Q: One residue stands out where this nanobody is modelled on its target, a dehydratase from an Actinomycetota bacterium: a lone glutamate on a helix whose other contact residues are mostly greasy. Here are the sequences, each numbered sequentially along its own chain rather than by an antibody scheme.

Target: MTLISYCDLHVGLELPAQEFVFTRVDLIKYAGASGDFNVIHWNERVATEVGLPSVIAHGMLTMGTVIRVVTDWLGDPGKITSYSARFTRPIPVPDSDEGATIKVTAKITELLENNQAVISILAIHNDVTVLAKTVVTVTLAS

Starting nanobody: DVQLQESGGGLVQAGGSLRLSCAASGSIDGYDVKGWWRQAPGKEREFVARIMEMELEKLADSVKGRFTISIDSAENTLALQMNRLKPEDTAVYYCFAIGRHHYWGQGTQVTVSS

Co-folded model of the target and the binder:
């Protein structure tokens, strides 16, 4: 177990990349857990009628999933002091076992006073960025 | 249930502009997908525009570059700005909101004369 130390960080340091997969079953599970039963997440007829390519993943599920690139690195999600994102594209989730794959990378973009670091997250689906301005601030031990 | 009320329809000359508004009985921000359909006499309804997350918009190919969709959170309204109108834009325009169910307004008539 290696503790992340503030003094070992530098701007441009890359966190370990991860991939995450959403399937239609994952969206059903999230709907039940969150109470978000918007029909665009489970009803393909309605989703396509309102101009979406298919059923799409919940935005909050996506945020809660991609943050794991940081929390797995930290070991303690309680060290996150802020987390913001902007959704730039819906994530279509096909009716398939393969689902939709989100490739996630992250890097340190700023080192601040009081042992804080700013991390930028990049989330890619089918070679297209699906979250913009996805920024996390963490406080680390000395 | 939300009630949706369209306004701003009317008669306009080809090349003209109209702005449609849709007022909601509850907060419009509570619905993830909002938009507009239209239906001309004897035709199936067709998608015109939708917006998600205040800024993720999609317009039908037939109206791209001429129509703009927007949300005014302060006024709690969804708007459709229609420019360079054509006779084929003549239809009843309905706003919709999508949540656990999908809701429609009663429609507003837009007539574009040649």
């Amino acid at each position: 177990m290696t503790l992340i130390s503030y003094c070992d960080l530098h701007v441009g340091l890359e966190l370990p990349a991860q991939e995450f997969v959403f399937t239609r079953v994952d969206l059903i599970k999230y709907a039940g857990a969150s109470g978000d039963f918007n029909v665009i997440h489970w009803n393909e007829r309605v989703a396509t009628e309102v101009g979406l390519p298919s059923v799409i993943a919940h935005g909050m599920l996506t945020m809660g999933t991609v943050i794991r690139v940081v929390t797995d690195w930290l070991g303690d999600p309680g060290k996150i002091t802020s987390y913001s994102a902007r959704f730039t594209r819906p994530i279509p989730v096909p009716d398939s076992d393969e689902g939709a794959t989100i490739k996630v990378t992250a890097k340190i973009t700023e080192l601040l006073e009081n042992n804080q670091a700013v991390i930028s997250i990049l989330a890619i689906h089918n070679d297209v960025t699906v979250l913009a301005k996805t920024v996390v601030t963490v406080t680390l031990a000395s | 249930d939300v009630q949706l009320q369209e306004s701003g329809g009317g008669l306009v000359q080809a090349g003209g502009s109209l702005r449609l508004s849709c007022a909601a009985s509850g907060s419009i921000d509570g619905y993830d997908v909002k938009g507009w359909w239209r239906q001309a006499p004897g035709k199936e309804r067709e998608f015109v525009a939708r917006i998600m997350e205040m800024e993720l918009e999609k317009l039908a190919d037939s109206v791209k570059g001429r129509f703009t969709i927007s949300i005014d959170s302060a006024e709690n309204t969804l708007a459709l700005q229609m420019n360079r109108l054509k006779p084929e834009d003549t239809a009843v325009y309905y706003c919709f909101a999508i949540g656990r169910h999908h809701y429609w307004g009663q429609g507003t008539q837009v007539t574009v004369s040649s």

The glutamate is the target's Glu49. What meets it, and what surrounds it?

A: The nanobody's framework meets it. Arg45 forms a salt bridge with Glu49, and the Trp37 side chain hydrogen-bonds to its backbone. Around it, the nanobody's Val33, Phe47, Phe96 and Ile98 pack on target residues such as Ile40, Val46 and Val50. Both the structures and the verdicts on binding here are computed predictions; none of them has been measured.

Q: Start in CDR2, where the nanobody's Glu55 forms a salt bridge with the target's Arg86. The change is glutamine in place of Glu55. How does the candidate fare?

A: Predicted binding is unchanged, so the parent sequence stays as it is. Gln55 has no charge to pair with Arg86 and only grazes Arg86 and Phe87. A plausible inference is that this salt bridge adds little to the prediction.

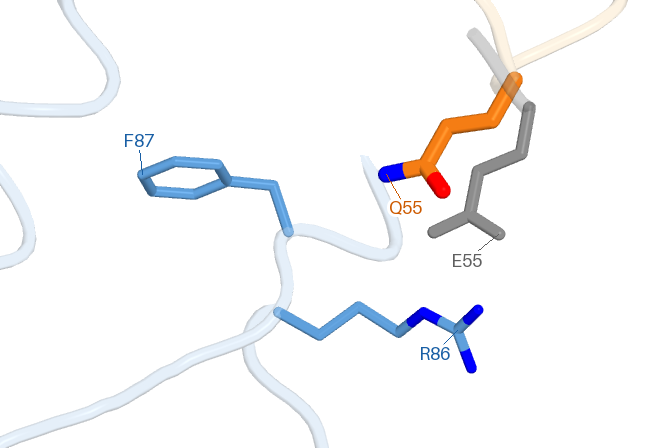
Glutamine in place of Glu55, beside the target's Arg86 and Phe87; the old side chain is gray, the new one orange and the target's residues blue. These views use one predicted model apiece and draw its polar contacts as dashes; the description keeps to bonds found in a majority of the models.

Q: Next, two changes together: alanine in place of Val33 in CDR1, and tyrosine in place of Ile98 in CDR3. Val33 packs on the target's Ile40 and Val50. Ile98 packs on Val46 and Val50, and its backbone hydrogen-bonds to Asn38. What follows?

A: Predicted binding is reduced. The model finds no reliable placement, so there are no new contacts to read. Alanine offers less greasy surface and tyrosine brings more bulk, and either could plausibly disturb the packing; the pair can't be separated.

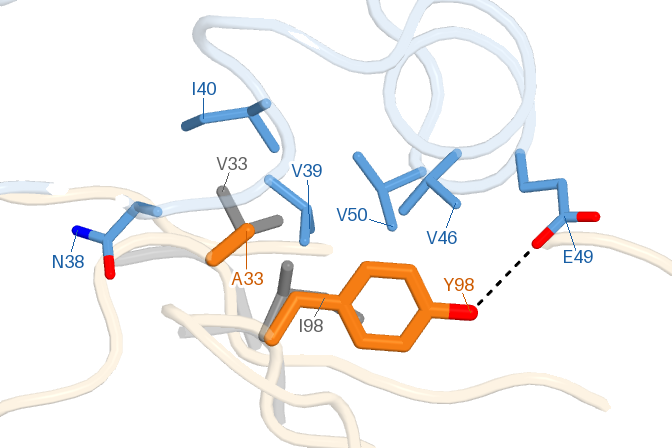
Alanine in place of Val33 and tyrosine in place of Ile98, with the target's Asn38, Val39, Ile40, Val46, Glu49 and Val50.

Q: Back in CDR2, Lys58 makes only light contact with the target's Gly51. The candidate has glutamine in place of Lys58. Does so slight a contact matter?

A: Predicted binding is reduced, and the model no longer gives a dependable pose. Glutamine is shorter than lysine, so lost reach is one possible inference, but the light original contact doesn't really explain the result.

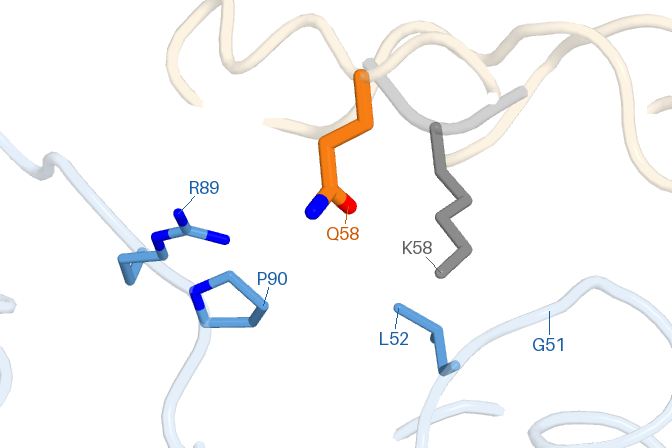
Glutamine in place of Lys58, near the target's Gly51, Leu52, Arg89 and Pro90.

Q: Arg50, also in CDR2, uses its side chain to hydrogen-bond to the backbone of the target's Gly51. What does isoleucine in place of Arg50 do?

A: Here too predicted binding is reduced, again without a trustworthy pose. Isoleucine's side chain can't hydrogen-bond, so losing that link to Gly51 is a likely part of the reason.

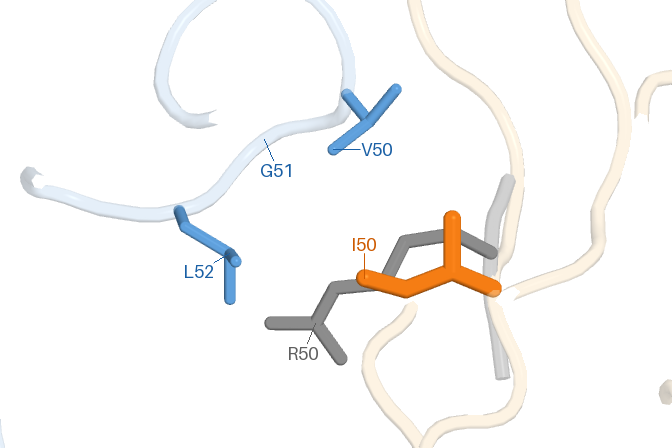
Isoleucine in place of Arg50, with the target's Val50, Gly51 and Leu52.

Q: The parent sequence is still the starting one. Now serine in place of Asp32 in CDR1 is joined by methionine in place of Leu56 in CDR2. Asp32 hydrogen-bonds to the target's Asn38 but lies close to Asp36, which is also negative. Leu56 packs on Phe87 and Thr88. And the outcome?

A: Predicted binding is improved, and both changes enter the parent sequence. Ser32 keeps the hydrogen bond to Asn38 without the negative charge, while Met56 packs on Phe87, Thr88 and also Arg89. Relief of charge repulsion and the wider packing may both help; this candidate can't say how much each contributes.

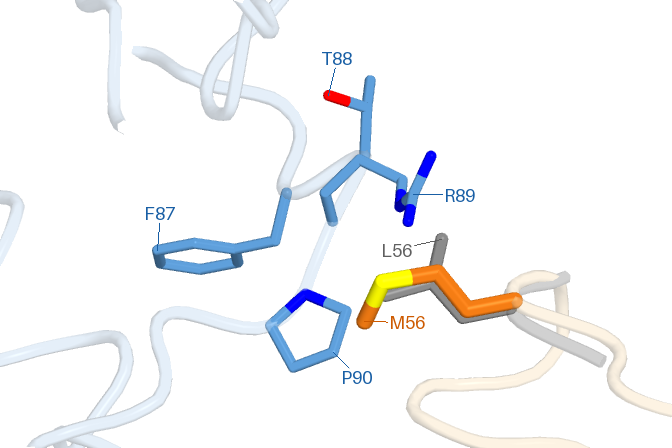
Methionine in place of Leu56, beside the target's Phe87, Thr88, Arg89 and Pro90.

Q: With Ser32 and Met56 in place, two neighbours in CDR3 change: valine in place of Ile98, and aspartate in place of Gly99. Ile98 packs on the target's Val46 and Val50; Gly99 pairs with Val39, backbone to backbone. Where does that lead?

A: To improved predicted binding, so Val98 and Asp99 join the parent sequence. Val98 touches its neighbours more lightly than isoleucine did, and the backbone pairing with Val39 persists. The nanobody's His102 now packs on Val46 and Val50. Perhaps the smaller valine leaves room for that, but the two changes remain unseparated.

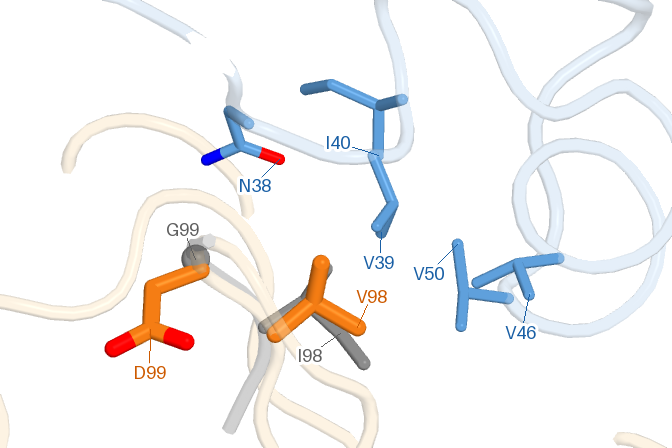
Valine in place of Ile98 and aspartate in place of Gly99, with the target's Asn38, Val39, Ile40, Val46 and Val50.

Q: In this parent sequence, Glu55 is modelled only grazing the target's Arg86 and Phe87, without a steady salt bridge. Asp99 holds the backbone pairing with Val39. Consider leucine in place of Glu55 together with serine in place of Asp99.

A: Predicted binding is reduced, and neither change is kept. Leu55 just brushes Thr88, while Ser99 retains the pairing with Val39. Leucine has neither charge nor polarity to offer Arg86, which may be the weakness, though the candidate doesn't isolate it.

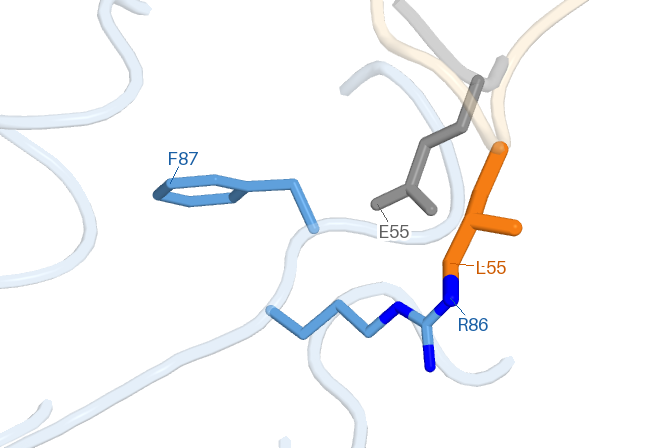
Leucine in place of Glu55, with the target's Arg86 and Phe87.

Q: The same two positions change again, from the same parent sequence: aspartate in place of Glu55, and glycine in place of Asp99. How does this version compare?

A: It leaves predicted binding unchanged. Asp55 forms a salt bridge with Arg86, and Gly99 keeps the backbone pairing with Val39. Elsewhere, Met52 loses its packing on Ile56 and His102 its packing on Val50. Those losses may offset the restored charge pairing. The parent sequence stands.

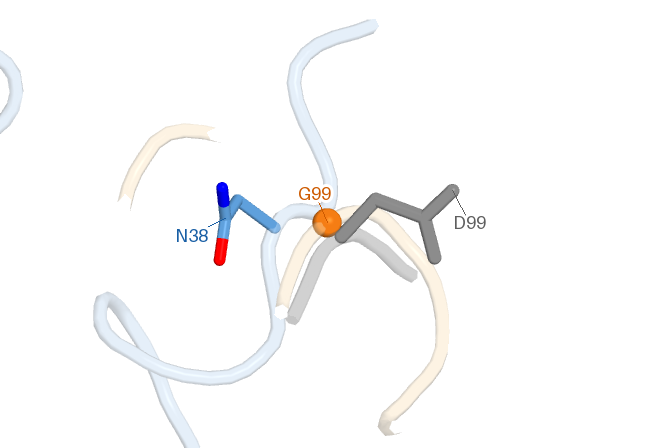
Glycine in place of Asp99, with the target's Asn38.

Q: What about a large aromatic at that CDR2 position? The candidate has tryptophan in place of Glu55 and glutamine in place of Lys58. The old residues make only light contacts, Glu55 with the target's Arg86 and Phe87, Lys58 with Gly51.

A: Predicted binding is strongly reduced, and no convincing pose emerges. Tryptophan is bulky and uncharged, a doubtful partner for Arg86. Yet glutamine at position 58 also did poorly alone in an earlier parent sequence, so the blame can't be assigned.

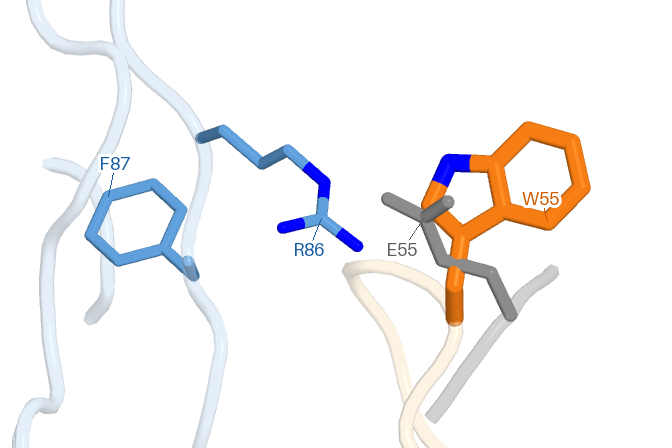
Tryptophan in place of Glu55, laid onto the earlier design's pose, near the target's Arg86 and Phe87.

Q: Now asparagine in place of Ser32 in CDR1, with valine in place of Phe96 in CDR3. Ser32 hydrogen-bonds to the target's Asn38, and Phe96 packs on Val50. Does the interface tolerate both?

A: No: predicted binding is strongly reduced, with no dependable placement. Valine is smaller than phenylalanine and lacks its aromatic ring, so weaker packing on Val50 is a reasonable suspicion. Asparagine's share is unknown.

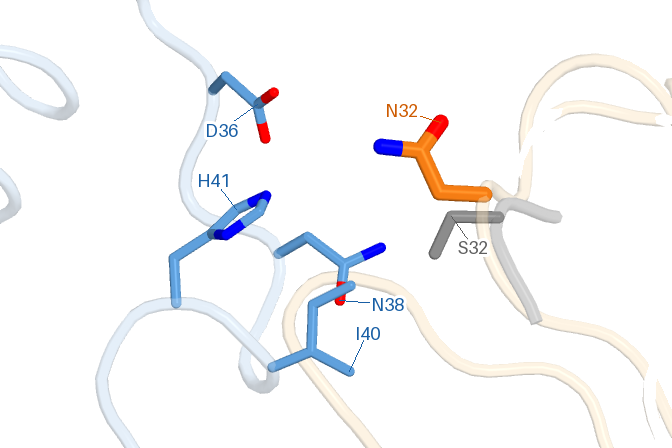
Asparagine in place of Ser32, with the target's Asp36, Asn38, Ile40 and His41.

Q: Position 32 also lies near the target's Asp36. Take arginine in place of Ser32, with its hydrogen bond to Asn38, and glutamine in place of Glu55, which grazes Arg86 and Phe87. What does the model show?

A: Unchanged predicted binding, despite a richer set of contacts. Arg32 forms a salt bridge with Asp36, packs on Ile40 and hydrogen-bonds to His41. The Gln55 side chain hydrogen-bonds to the backbone of Phe87. Opposite charges suit Arg32 and Asp36, but the contacts don't explain why no gain follows. The parent sequence keeps Ser32 and Glu55.

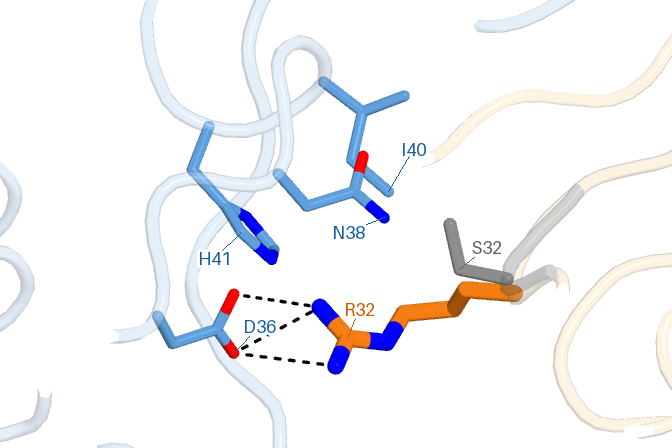
Arginine in place of Ser32, with the target's Asp36, Asn38, Ile40 and His41.

Q: One change by itself in CDR3: leucine in place of His102, which packs on the target's Val46 and Val50. What is the effect?

A: Predicted binding is improved, and Leu102 enters the parent sequence. It packs on Val46, though no longer on Val50. A likely reason is that a nonpolar side chain suits this greasy patch better than histidine. Since nothing else changes, the gain belongs to this substitution.

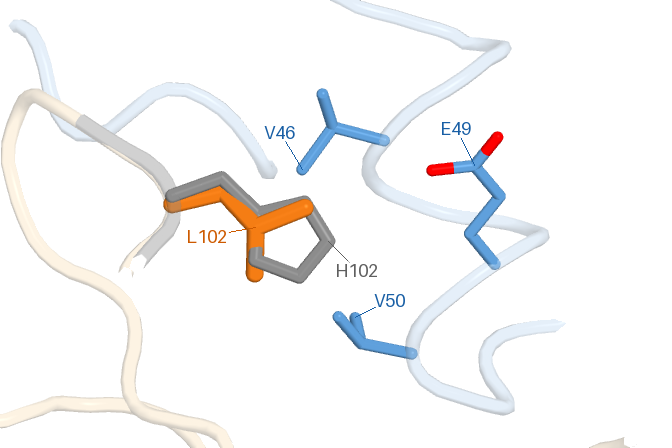
Leucine in place of His102, with the target's Val46, Glu49 and Val50.

Q: Two CDR2 residues now change together: lysine in place of Arg50, whose side chain hydrogen-bonds to the backbone of the target's Gly51, and tyrosine in place of Lys58, which touches Gly51 lightly. Is the positive charge at position 50 enough?

A: Not in this pairing: predicted binding is strongly reduced. Lys50 still hydrogen-bonds to the backbone, at Val50 and Gly51, and Tyr58 brushes Thr88, Arg89 and Pro90. Met54 gains packing on Phe87, and Leu102 on Glu49, but the nanobody's Phe47 loses its packing on Val50 and Gly51. That loss may outweigh the gains.

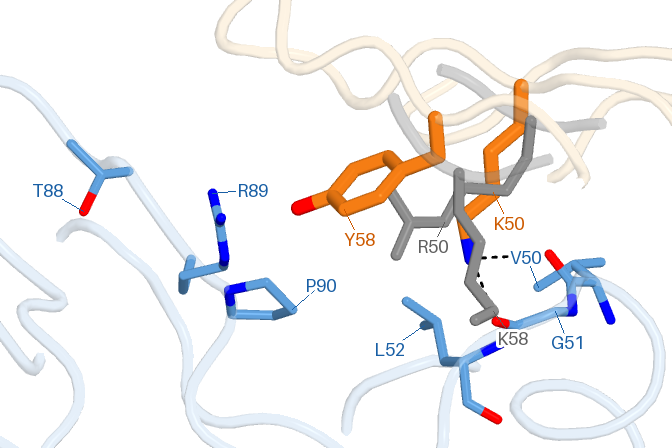
Lysine in place of Arg50 and tyrosine in place of Lys58, with the target's Val50, Gly51, Leu52, Thr88, Arg89 and Pro90.

Q: Met52 in CDR2 packs on the target's Ile56, and His101 in CDR3 lightly touches Val39. The candidate has leucine in place of Met52 and arginine in place of His101. Any shift?

A: Predicted binding is unchanged. Leu52 packs on Ile56 and Pro90, while Arg101 touches Val39 as lightly as before. Leucine and methionine are both nonpolar and similar in size, which fits the result.

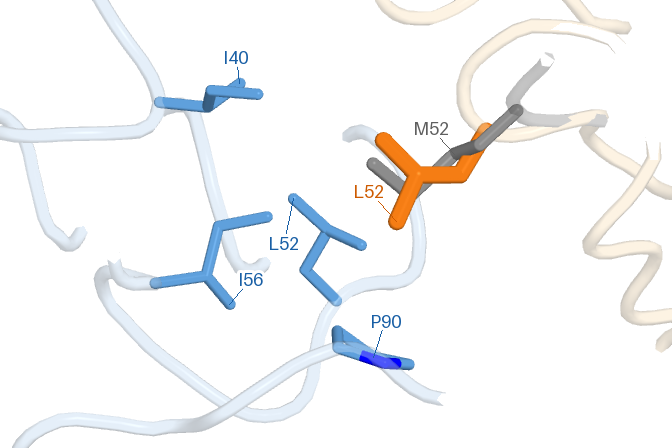
Leucine in place of Met52, with the target's Ile40, Leu52, Ile56 and Pro90.

Q: Keep the leucine in place of Met52, but pair it with glutamine in place of Arg100 in CDR3, leaving His101 alone. Arg100 packs on the target's Phe37.

A: Again the prediction holds level, with binding unchanged. Leu52 packs on Ile56 and Pro90, and Gln100 still packs on Phe37. The positive charge at position 100 seems dispensable, at least in this combination.

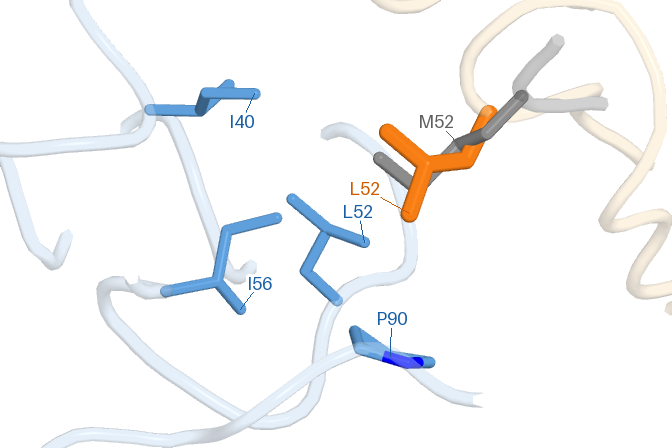
Leucine in place of Met52, with the target's Ile40, Leu52, Ile56 and Pro90.

Q: What does tyrosine in place of Lys58 do without a change at Arg50? Lys58 makes its usual light contact with the target's Gly51.

A: Predicted binding is unchanged, and Tyr58 touches Gly51 just as lightly. This casts more suspicion on lysine at position 50 in the earlier pair, although the two changes might also have clashed only in combination.

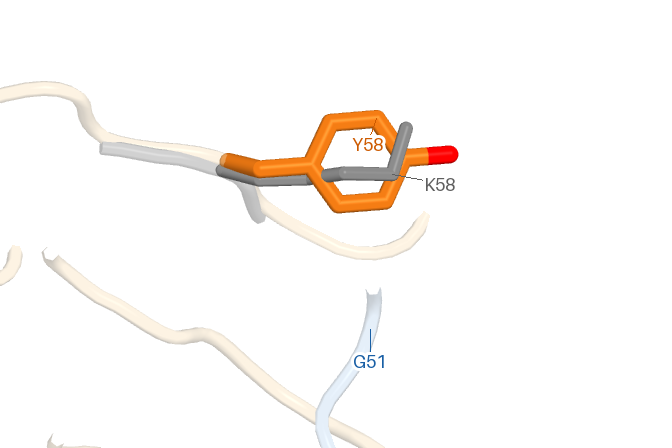
Tyrosine in place of Lys58, with the target's Gly51.

Q: Next come threonine in place of Ser32 and serine in place of Asp99. Ser32 hydrogen-bonds to the target's Asn38; Asp99 pairs with Val39 through its backbone. Are those contacts kept?

A: Both are, and predicted binding is unchanged. Threonine retains a hydroxyl group, which fits the surviving bond to Asn38, and the pairing at position 99 doesn't depend on a particular side chain.

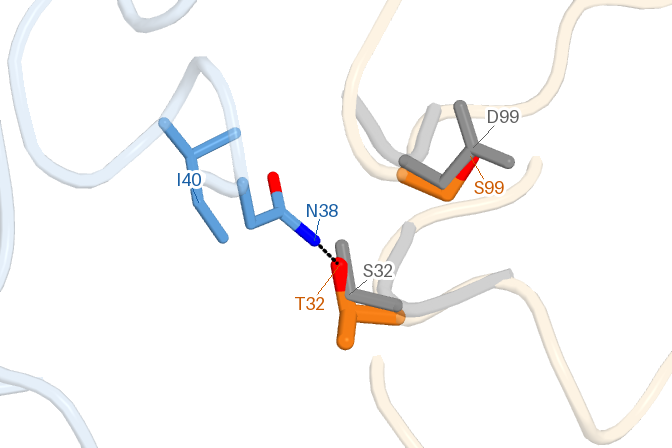
Threonine in place of Ser32 and serine in place of Asp99, with the target's Asn38 and Ile40.

Q: Finally, methionine in place of Lys34 in CDR1, a residue with no steady contact with the target. Does it register at all?

A: It does: predicted binding is reduced. Met34 makes no steady contact either, so the interface doesn't explain the result. An effect within the nanobody itself is possible but not shown.

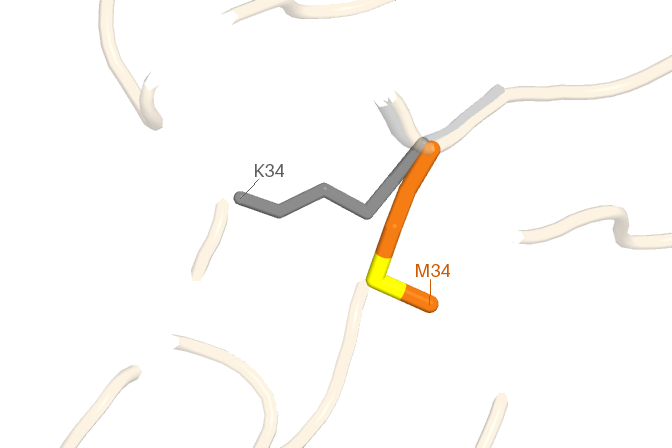
Methionine in place of Lys34, with no target residue close enough to be drawn.

Q: Which sequence is best overall, then?

A: The parent sequence that gained Leu102. It carries Ser32, Met56, Val98, Asp99 and Leu102, and its predicted binding is strongly improved over the start. The modelled interface is moderately confident.

Best design: DVQLQESGGGLVQAGGSLRLSCAASGSIDGYSVKGWWRQAPGKEREFVARIMEMEMEKLADSVKGRFTISIDSAENTLALQMNRLKPEDTAVYYCFAVDRHLYWGQGTQVTVSS

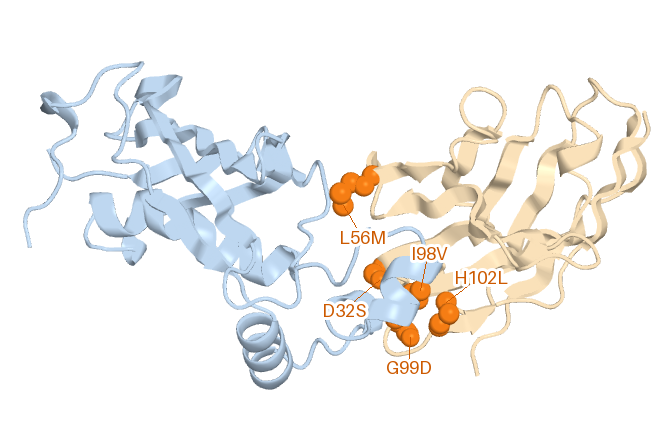
The whole final complex, with the target pale blue, the nanobody pale orange and the side chains that differ from the start shown as orange spheres.

Q: What does this target want from a binder?

A: The predictions favor a greasy core flanked by polar anchors. Val33, Phe47, Phe96, Val98 and Leu102 of the nanobody cover the target's Ile40, Val46 and Val50. Leucine at position 102 has the clearest support, having been tested alone. Beside that core, Arg45 and Trp37 hold Glu49, though neither was varied.

Position 50 favors arginine: isoleucine fails alone, and lysine fails alongside Tyr58. Position 32 favors a small hydroxyl residue near Asn38, while aspartate risks repulsion from Asp36. Arginine is tolerated there, and asparagine remains doubtful. At position 99, the backbone pairing with Val39 survives every side chain tried.

Around Arg86, glutamate, glutamine and aspartate all hold up, whereas leucine and tryptophan appear only in weaker candidates. Position 52 accepts methionine or leucine against Ile56, and methionine at position 56 suits Phe87 through Arg89. Glutamine at position 58 is best avoided, though tyrosine is tolerated. Lys34 is worth keeping, even though its contacts don't say why.